Researcher: What surface does this minibinder cover on its target, a response regulator from Chloroflexota?

Target sequence, possibly a single domain: MNQRLQILSIEDDPEMSGLIQLIFERLGHRVIGAKRGEFGLEFIKSLQPDILLLDIMLPDINGWEIYRQMKEDEDLADIPVIIVSARSQARDAAAGLKVVGNDQYVEKPFDVQKLVGAVDRVLEAVA

Starting binder: PSARRRLRDLLEDMEDFMKAYVSRREFLAERGEKEAIEELSESAYEFMKLMMEKKRRIVEELQ

The predicted pose of the binder on its target:
Amino acid sequence: MNQRLQILSIEDDPEMSGLIQLIFERLGHRVIGAKRGEFGLEFIKSLQPDILLLDIMLPDINGWEIYRQMKEDEDLADIPVIIVSARSQARDAAAGLKVVGNDQYVEKPFDVQKLVGAVDRVLEAVA
Amino acid sequence: PSARRRLRDLLEDMEDFMKAYVSRREFLAERGEKEAIEELSESAYEFMKLMMEKKRRIVEELQ
């Protein structure tokens, strides 16, 4: 049977956080919400979530910096990441800000299908 | 940012972490992952030690 997952969602907007929780709990998963990224790496490293949903536009820290440091850390690099951003993926890519491996980038606003599809992709990781 | 603001933010982060820790521990227990729970407990202890040290430094700034 499909394994339940626990997702860490770092998102400061309560309406978006609530939507994310609703989507994943309907699919049988659990969501941990966090509003701030200031201690993001140590927070993530301690919890070792199955998937990280990371809002790039955090009020206290650059989400791309969290992402970069995660992928440089052997203990964190294998955690699948979904970047969620109001910025255009094309604009970030032009600035050299890109996901690596099987990680995903989801632009806001998104519908349920887009977010679920991103989760499916990160879990289909082939090595 | 002021020391008072940094202290408030730190206390919120510690509270958020404790809620996350409880939720993660419960989830891992439901999956029967005893080794992961032990690892979580060790890392949570180290995280909270770090936060308590940061709290002490900020409190010293406030007198």

Modeller: It covers a patch formed by the target's F39, F43, S46 and L47, bordered by polar and charged residues including Q6, R30, R36 and D50. The binder lays two helices across it. All structures and binding effects here are computed estimates, with no experimental test behind them. Each round is compared with the working design, meaning the best so far.

Researcher: Does L50→K in the binder reduce binding to the target?

Modeller: No, predicted binding holds, and the starting binder remains the working design. Its L50, on the second helix, only grazes target E42, and lysine finds no lasting partner despite the opposite charge. A backbone hydrogen bond from binder A44 to target S46 disappears at no evident cost.

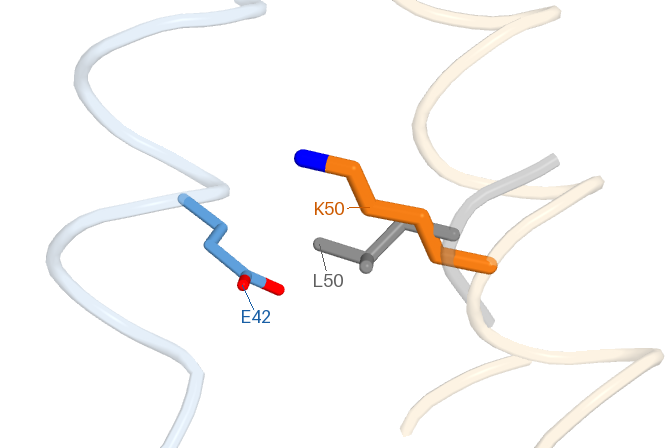
L50→K near target E42, with the old side chain gray, the new one orange and the target residue blue. In every panel, a dashed line is a polar contact in that particular model; the description keeps to bonds found in a majority of the models.

Researcher: Would the A20→I variant bind less well than the working design?

Modeller: Yes, it is predicted to bind less well. Binder A20, on the first helix, rests against target L47, and with isoleucine the binder cannot be placed reliably. The space may be too tight for a larger, branched side chain.

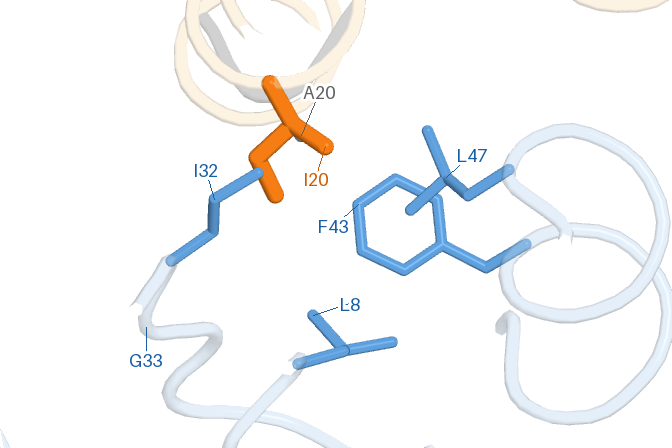
A20→I among target L8, I32, G33, F43 and L47.

Researcher: How would binding shift if the binder took on F27→Y + L40→E?

Modeller: It is expected to weaken greatly. Binder F27 lies against target R4, L5, Q6 and R30, while binder L40 meets target L47. The variant has no dependable binding arrangement. A charge beside that target leucine could be costly, but so could the added hydroxyl, and their effects cannot be separated.

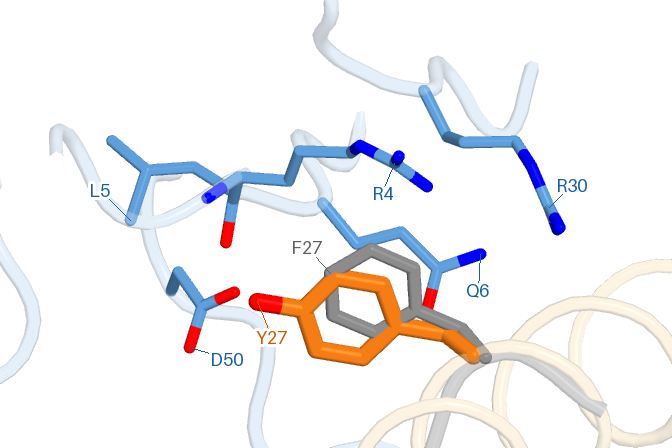
F27→Y, overlaid on the earlier design's pose, with target R4, L5, Q6, R30 and D50.

Researcher: Does E30→Q + F47→D reduce binding?

Modeller: Yes, predicted binding falls sharply, and the binder's placement becomes uncertain. Its E30 forms a salt bridge with target R30, and its F47 touches target F39, E42 and F43. Glutamine removes the bridging charge, while aspartate brings an acid toward aromatic rings and a glutamate. Either could hurt.

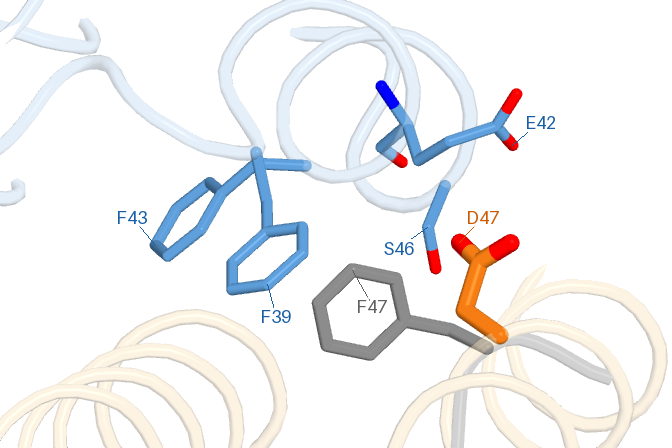
F47→D, overlaid on the earlier design's pose, with target F39, E42, F43 and S46.

Researcher: Would the D9→N variant bind less well than the working design?

Modeller: No, it is predicted to bind better, and it becomes the working design. Binder D9, on the first helix, leans on target R36 and forms a salt bridge with it. Asparagine keeps the contact without the charge. Elsewhere, binder D16 gains a salt bridge to target K35, and binder A44 loses its bond to target S46. With binder D13 already pairing with R36, a second acid may be unnecessary.

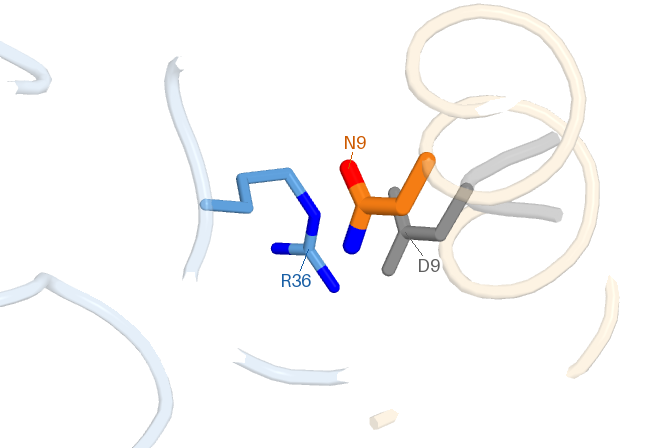
D9→N beside target R36.

Researcher: How would binding shift with F17→L + E30→K?

Modeller: It is modelled as much weaker, with no trustworthy fit. Binder F17 sits against target F43, S46 and L47, and binder E30 now pairs with target R4 and R30. Leucine may underfill the central site, and lysine may repel those arginines, but neither is tested alone.

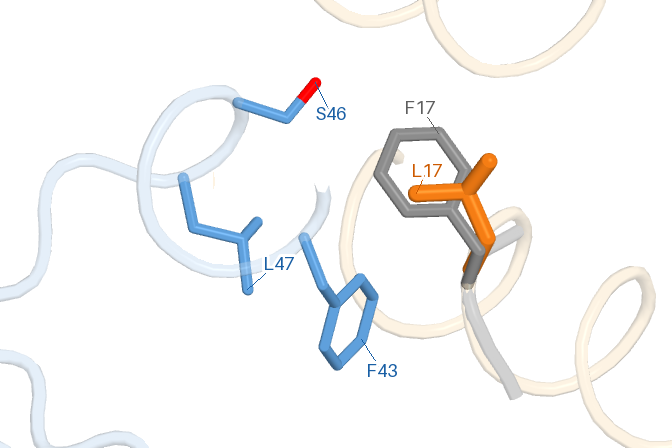
F17→L with target F43, S46 and L47.

Researcher: Does D13→G + F17→L reduce binding?

Modeller: Yes, the predicted loss is large, and no clear complex emerges. Binder D13 touches target F39 and forms a salt bridge with target R36. Glycine removes that side chain and may loosen the helix. Both pairs containing F17→L fare badly, which casts suspicion on the leucine without isolating it.

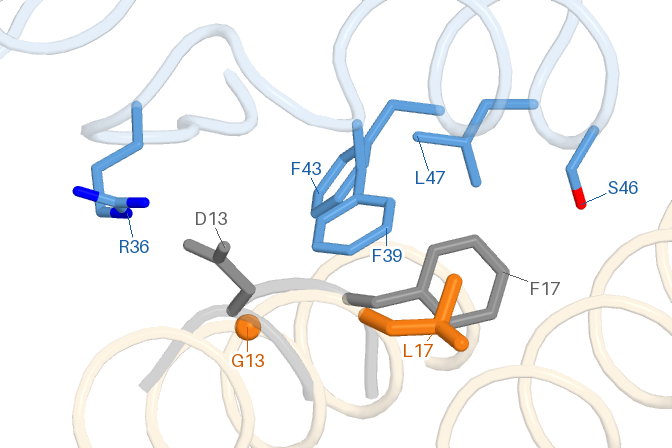
D13→G + F17→L, overlaid on the earlier design's pose, with target R36, F39, F43, S46 and L47.

Researcher: Would the E33→K variant bind less well?

Modeller: Yes, far less well in the prediction. Binder E33 lies in the loop between the helices and has no consistent contact with the target, yet lysine there leaves the docking unresolved. The contacts do not explain this.

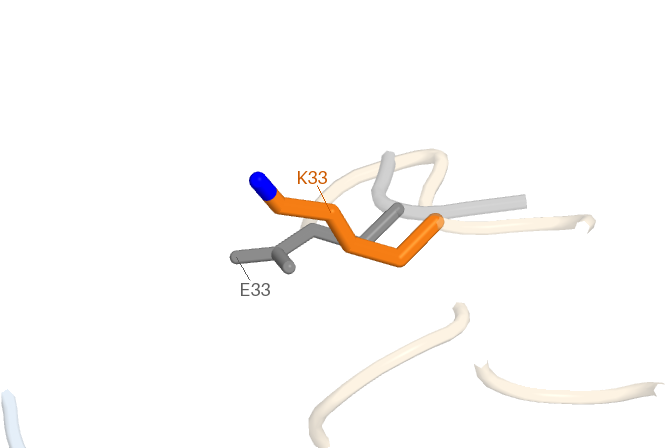
E33→K, with no target residue close enough to draw.

Researcher: How would binding shift if the binder took on F47→L?

Modeller: It is expected to strengthen greatly, so F47→L joins D9→N in the working design. On the binder's second helix, leucine keeps the ring's contacts with target E42 and F43 but gives up target F39. Binder K54 gains a salt bridge to target E38, binder R31 a hydrogen bond to the backbone of target R4, and binder E12 a contact with target K35. Binder D16 leaves target F43, and binder S43 loses its bond to the backbone of target S46. A smaller side chain that is still hydrophobic may let the helices settle more favorably.

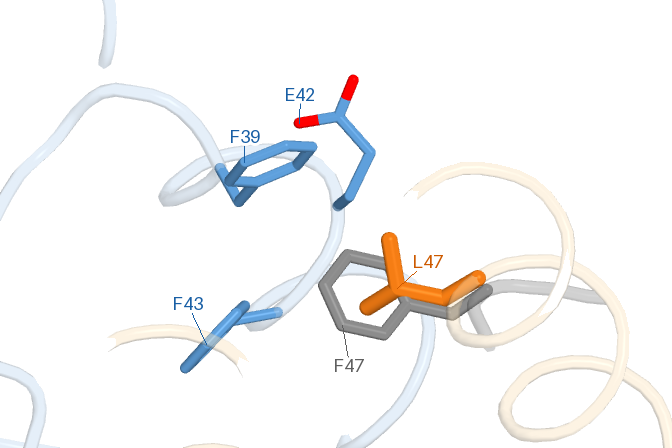
F47→L with target F39, E42 and F43.

Researcher: Does F17→I reduce binding?

Modeller: Yes, it greatly reduces predicted binding. Isoleucine keeps target F43 and reaches target F39, but loses the phenylalanine's contacts with target S46 and L47. Binder Y21 takes over from binder S43 in hydrogen bonding to target S46, while binder D13 slips off target F39. The ring seems to fill this site in a way the rearranged contacts cannot replace.

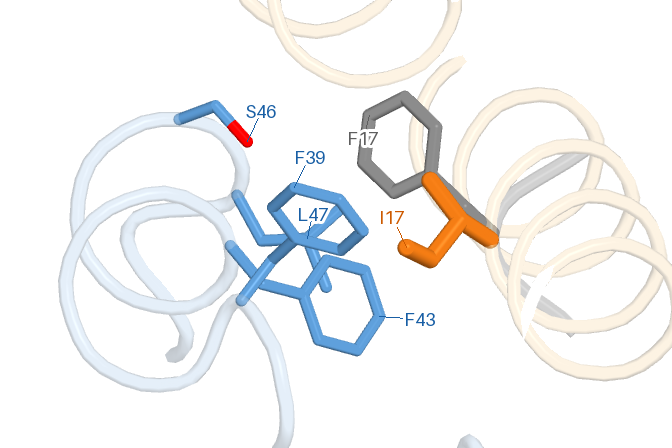
F17→I with target F39, F43, S46 and L47.

Researcher: Would the E12→H variant bind less well than the working design?

Modeller: Yes, computed binding is far poorer. Binder E12, on the first helix, lies against target K35 and forms a salt bridge with it, whereas the variant cannot be positioned with confidence. Histidine is mostly neutral, so losing the charge pairing is a plausible cause.

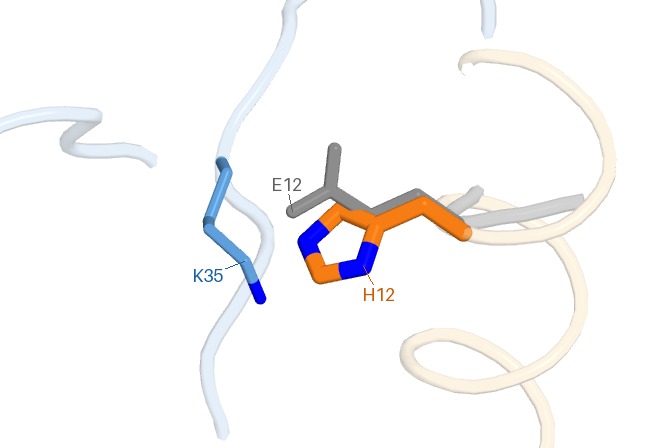
E12→H, overlaid on the earlier design's pose, beside target K35.

Researcher: How would binding shift with I37→V + E60→K?

Modeller: It is predicted to strengthen, and both substitutions enter the working design. These positions on the binder's second helix make no persistent target contact before or after, and binder R31 loses its bond to the backbone of target R4. The contacts offer no explanation, and neither substitution can be credited alone.

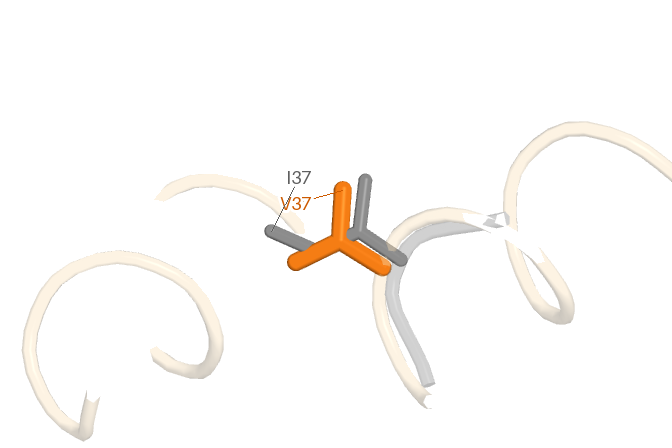
I37→V, with no target residue near enough to show.

Researcher: Does F27→I + S43→E reduce binding?

Modeller: Yes, modelled binding drops steeply. Isoleucine retains target R4, Q6 and R30 but loses target L5. Glutamate still touches target S46 but lacks the serine's hydrogen bond. Binder E12 and D16 also lose their packing against target K35 and A34, and new bonds to target R36 and R30 apparently do not compensate. Either substitution could be responsible.

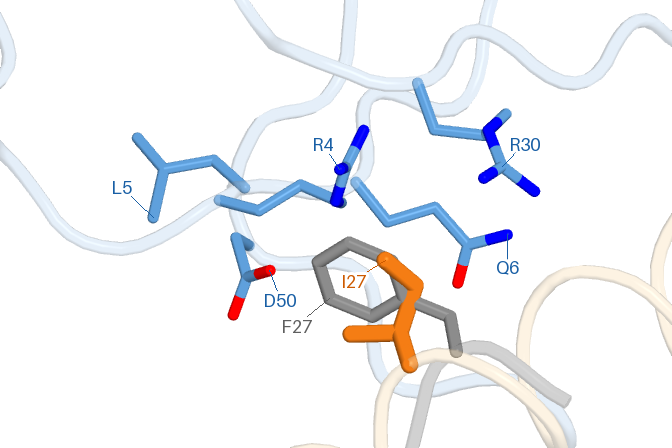
F27→I with target R4, L5, Q6, R30 and D50.

Researcher: Would the D16→Y variant bind less well?

Modeller: Yes, it is expected to bind less well. Binder D16, on the first helix, touches target A34 and holds target K35 through both a salt bridge and a hydrogen bond to its backbone. Tyrosine merely rests against K35, and binder D13 loses target F39. Binder N9 and E12 gain bonds to target R36, but the short acid appears better suited here.

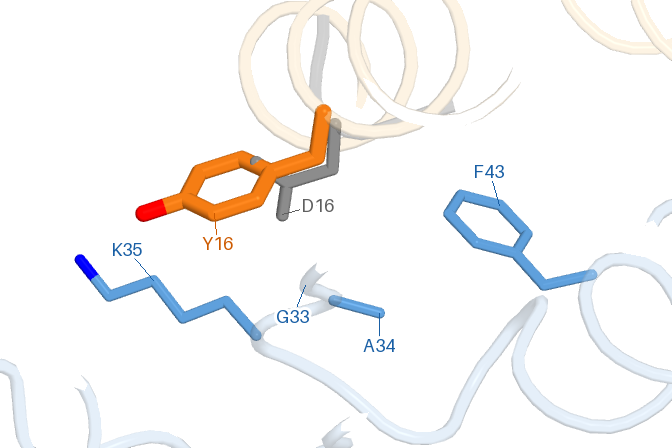
D16→Y with target G33, A34, K35 and F43.

Researcher: How would binding shift if the binder took on R24→M + M51→W?

Modeller: It is predicted to weaken greatly, leaving no reliable bound structure. Binder R24 hydrogen bonds to target Q6 and the backbone of target L47 and Q48, and pairs with target D50. Methionine cannot reproduce that network. Tryptophan might also crowd target F39, which binder M51 touches, so the blame cannot be assigned.

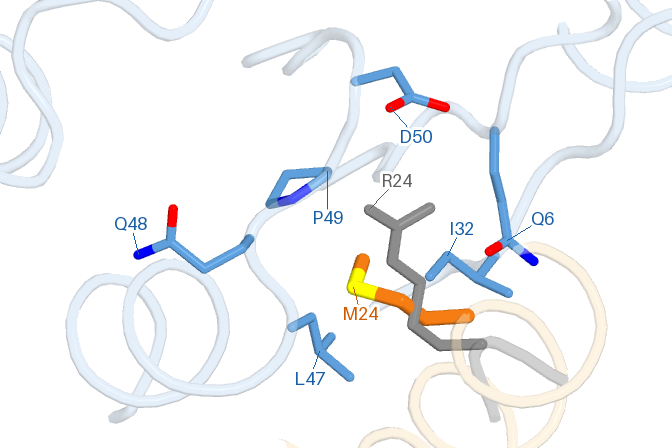
R24→M, overlaid on the earlier design's pose, with target Q6, I32, L47, Q48, P49 and D50.

Researcher: Does N9→Y + L40→N reduce binding?

Modeller: Yes, by a large predicted margin. Tyrosine stays against target R36 and adds a backbone hydrogen bond to it. Asparagine trades the leucine's contact with target L47 for a bond to the backbone of target S46. Among other shifts, binder R24 loses its salt bridge to target D50. Both pairs that make binder position 40 polar do poorly, which suggests, without proving, that hydrophobic contact matters there.

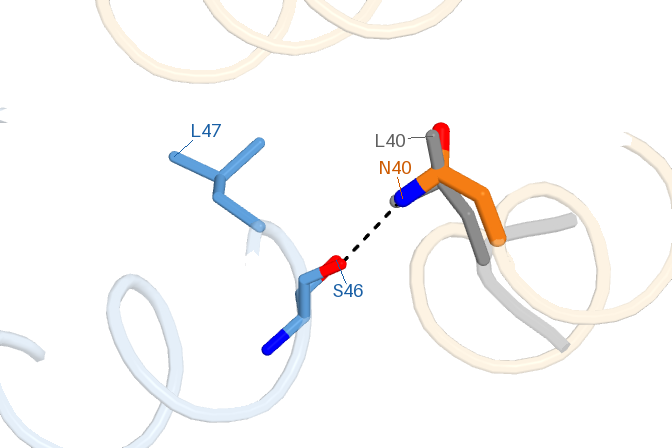
L40→N with target S46 and L47.

Researcher: Which design comes out best overall?

Modeller: The one carrying D9→N + I37→V + F47→L + E60→K. It is predicted to bind far better than the starting binder, and its interface is modelled with confidence.

Its sequence: PSARRRLRNLLEDMEDFMKAYVSRREFLAERGEKEAVEELSESAYELMKLMMEKKRRIVKELQ

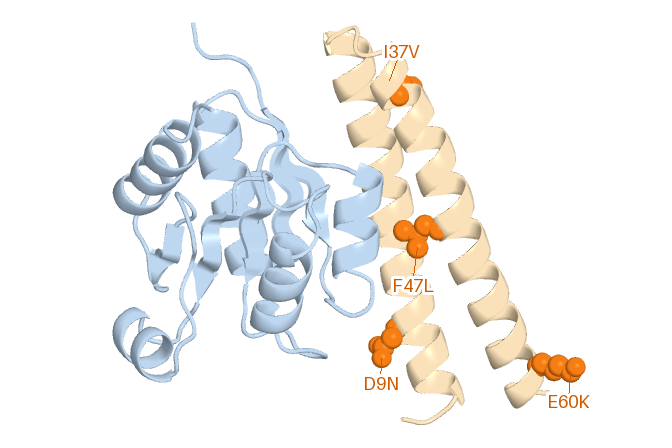
The final complex, with the target pale blue, the binder pale orange and side chains that differ from the start as orange spheres.

Researcher: What does this target want from a binder?

Modeller: The predictions favor hydrophobic cover over the target's F39, F43 and L47, sized to each site. On the binder, that means phenylalanine at 17, leucine at 47 and a small residue at 20, supported by L10, L40 and M51.

Around that center, they favor acids at binder positions 12 and 16 facing target K35, and neutral asparagine at 9 beside target R36. They also support keeping binder D13 for target R36, binder R24 for target Q6 and D50, binder F27 and E30 for the area around target R30, and binder S43 for target S46, although that evidence comes only from paired substitutions.

They disfavor isoleucine at binder position 17 or 20, lysine at loop position 33, and probably polar side chains at 40 or 47. Extra hydrogen bonds at the rim do not appear to make up for disturbed packing at the center.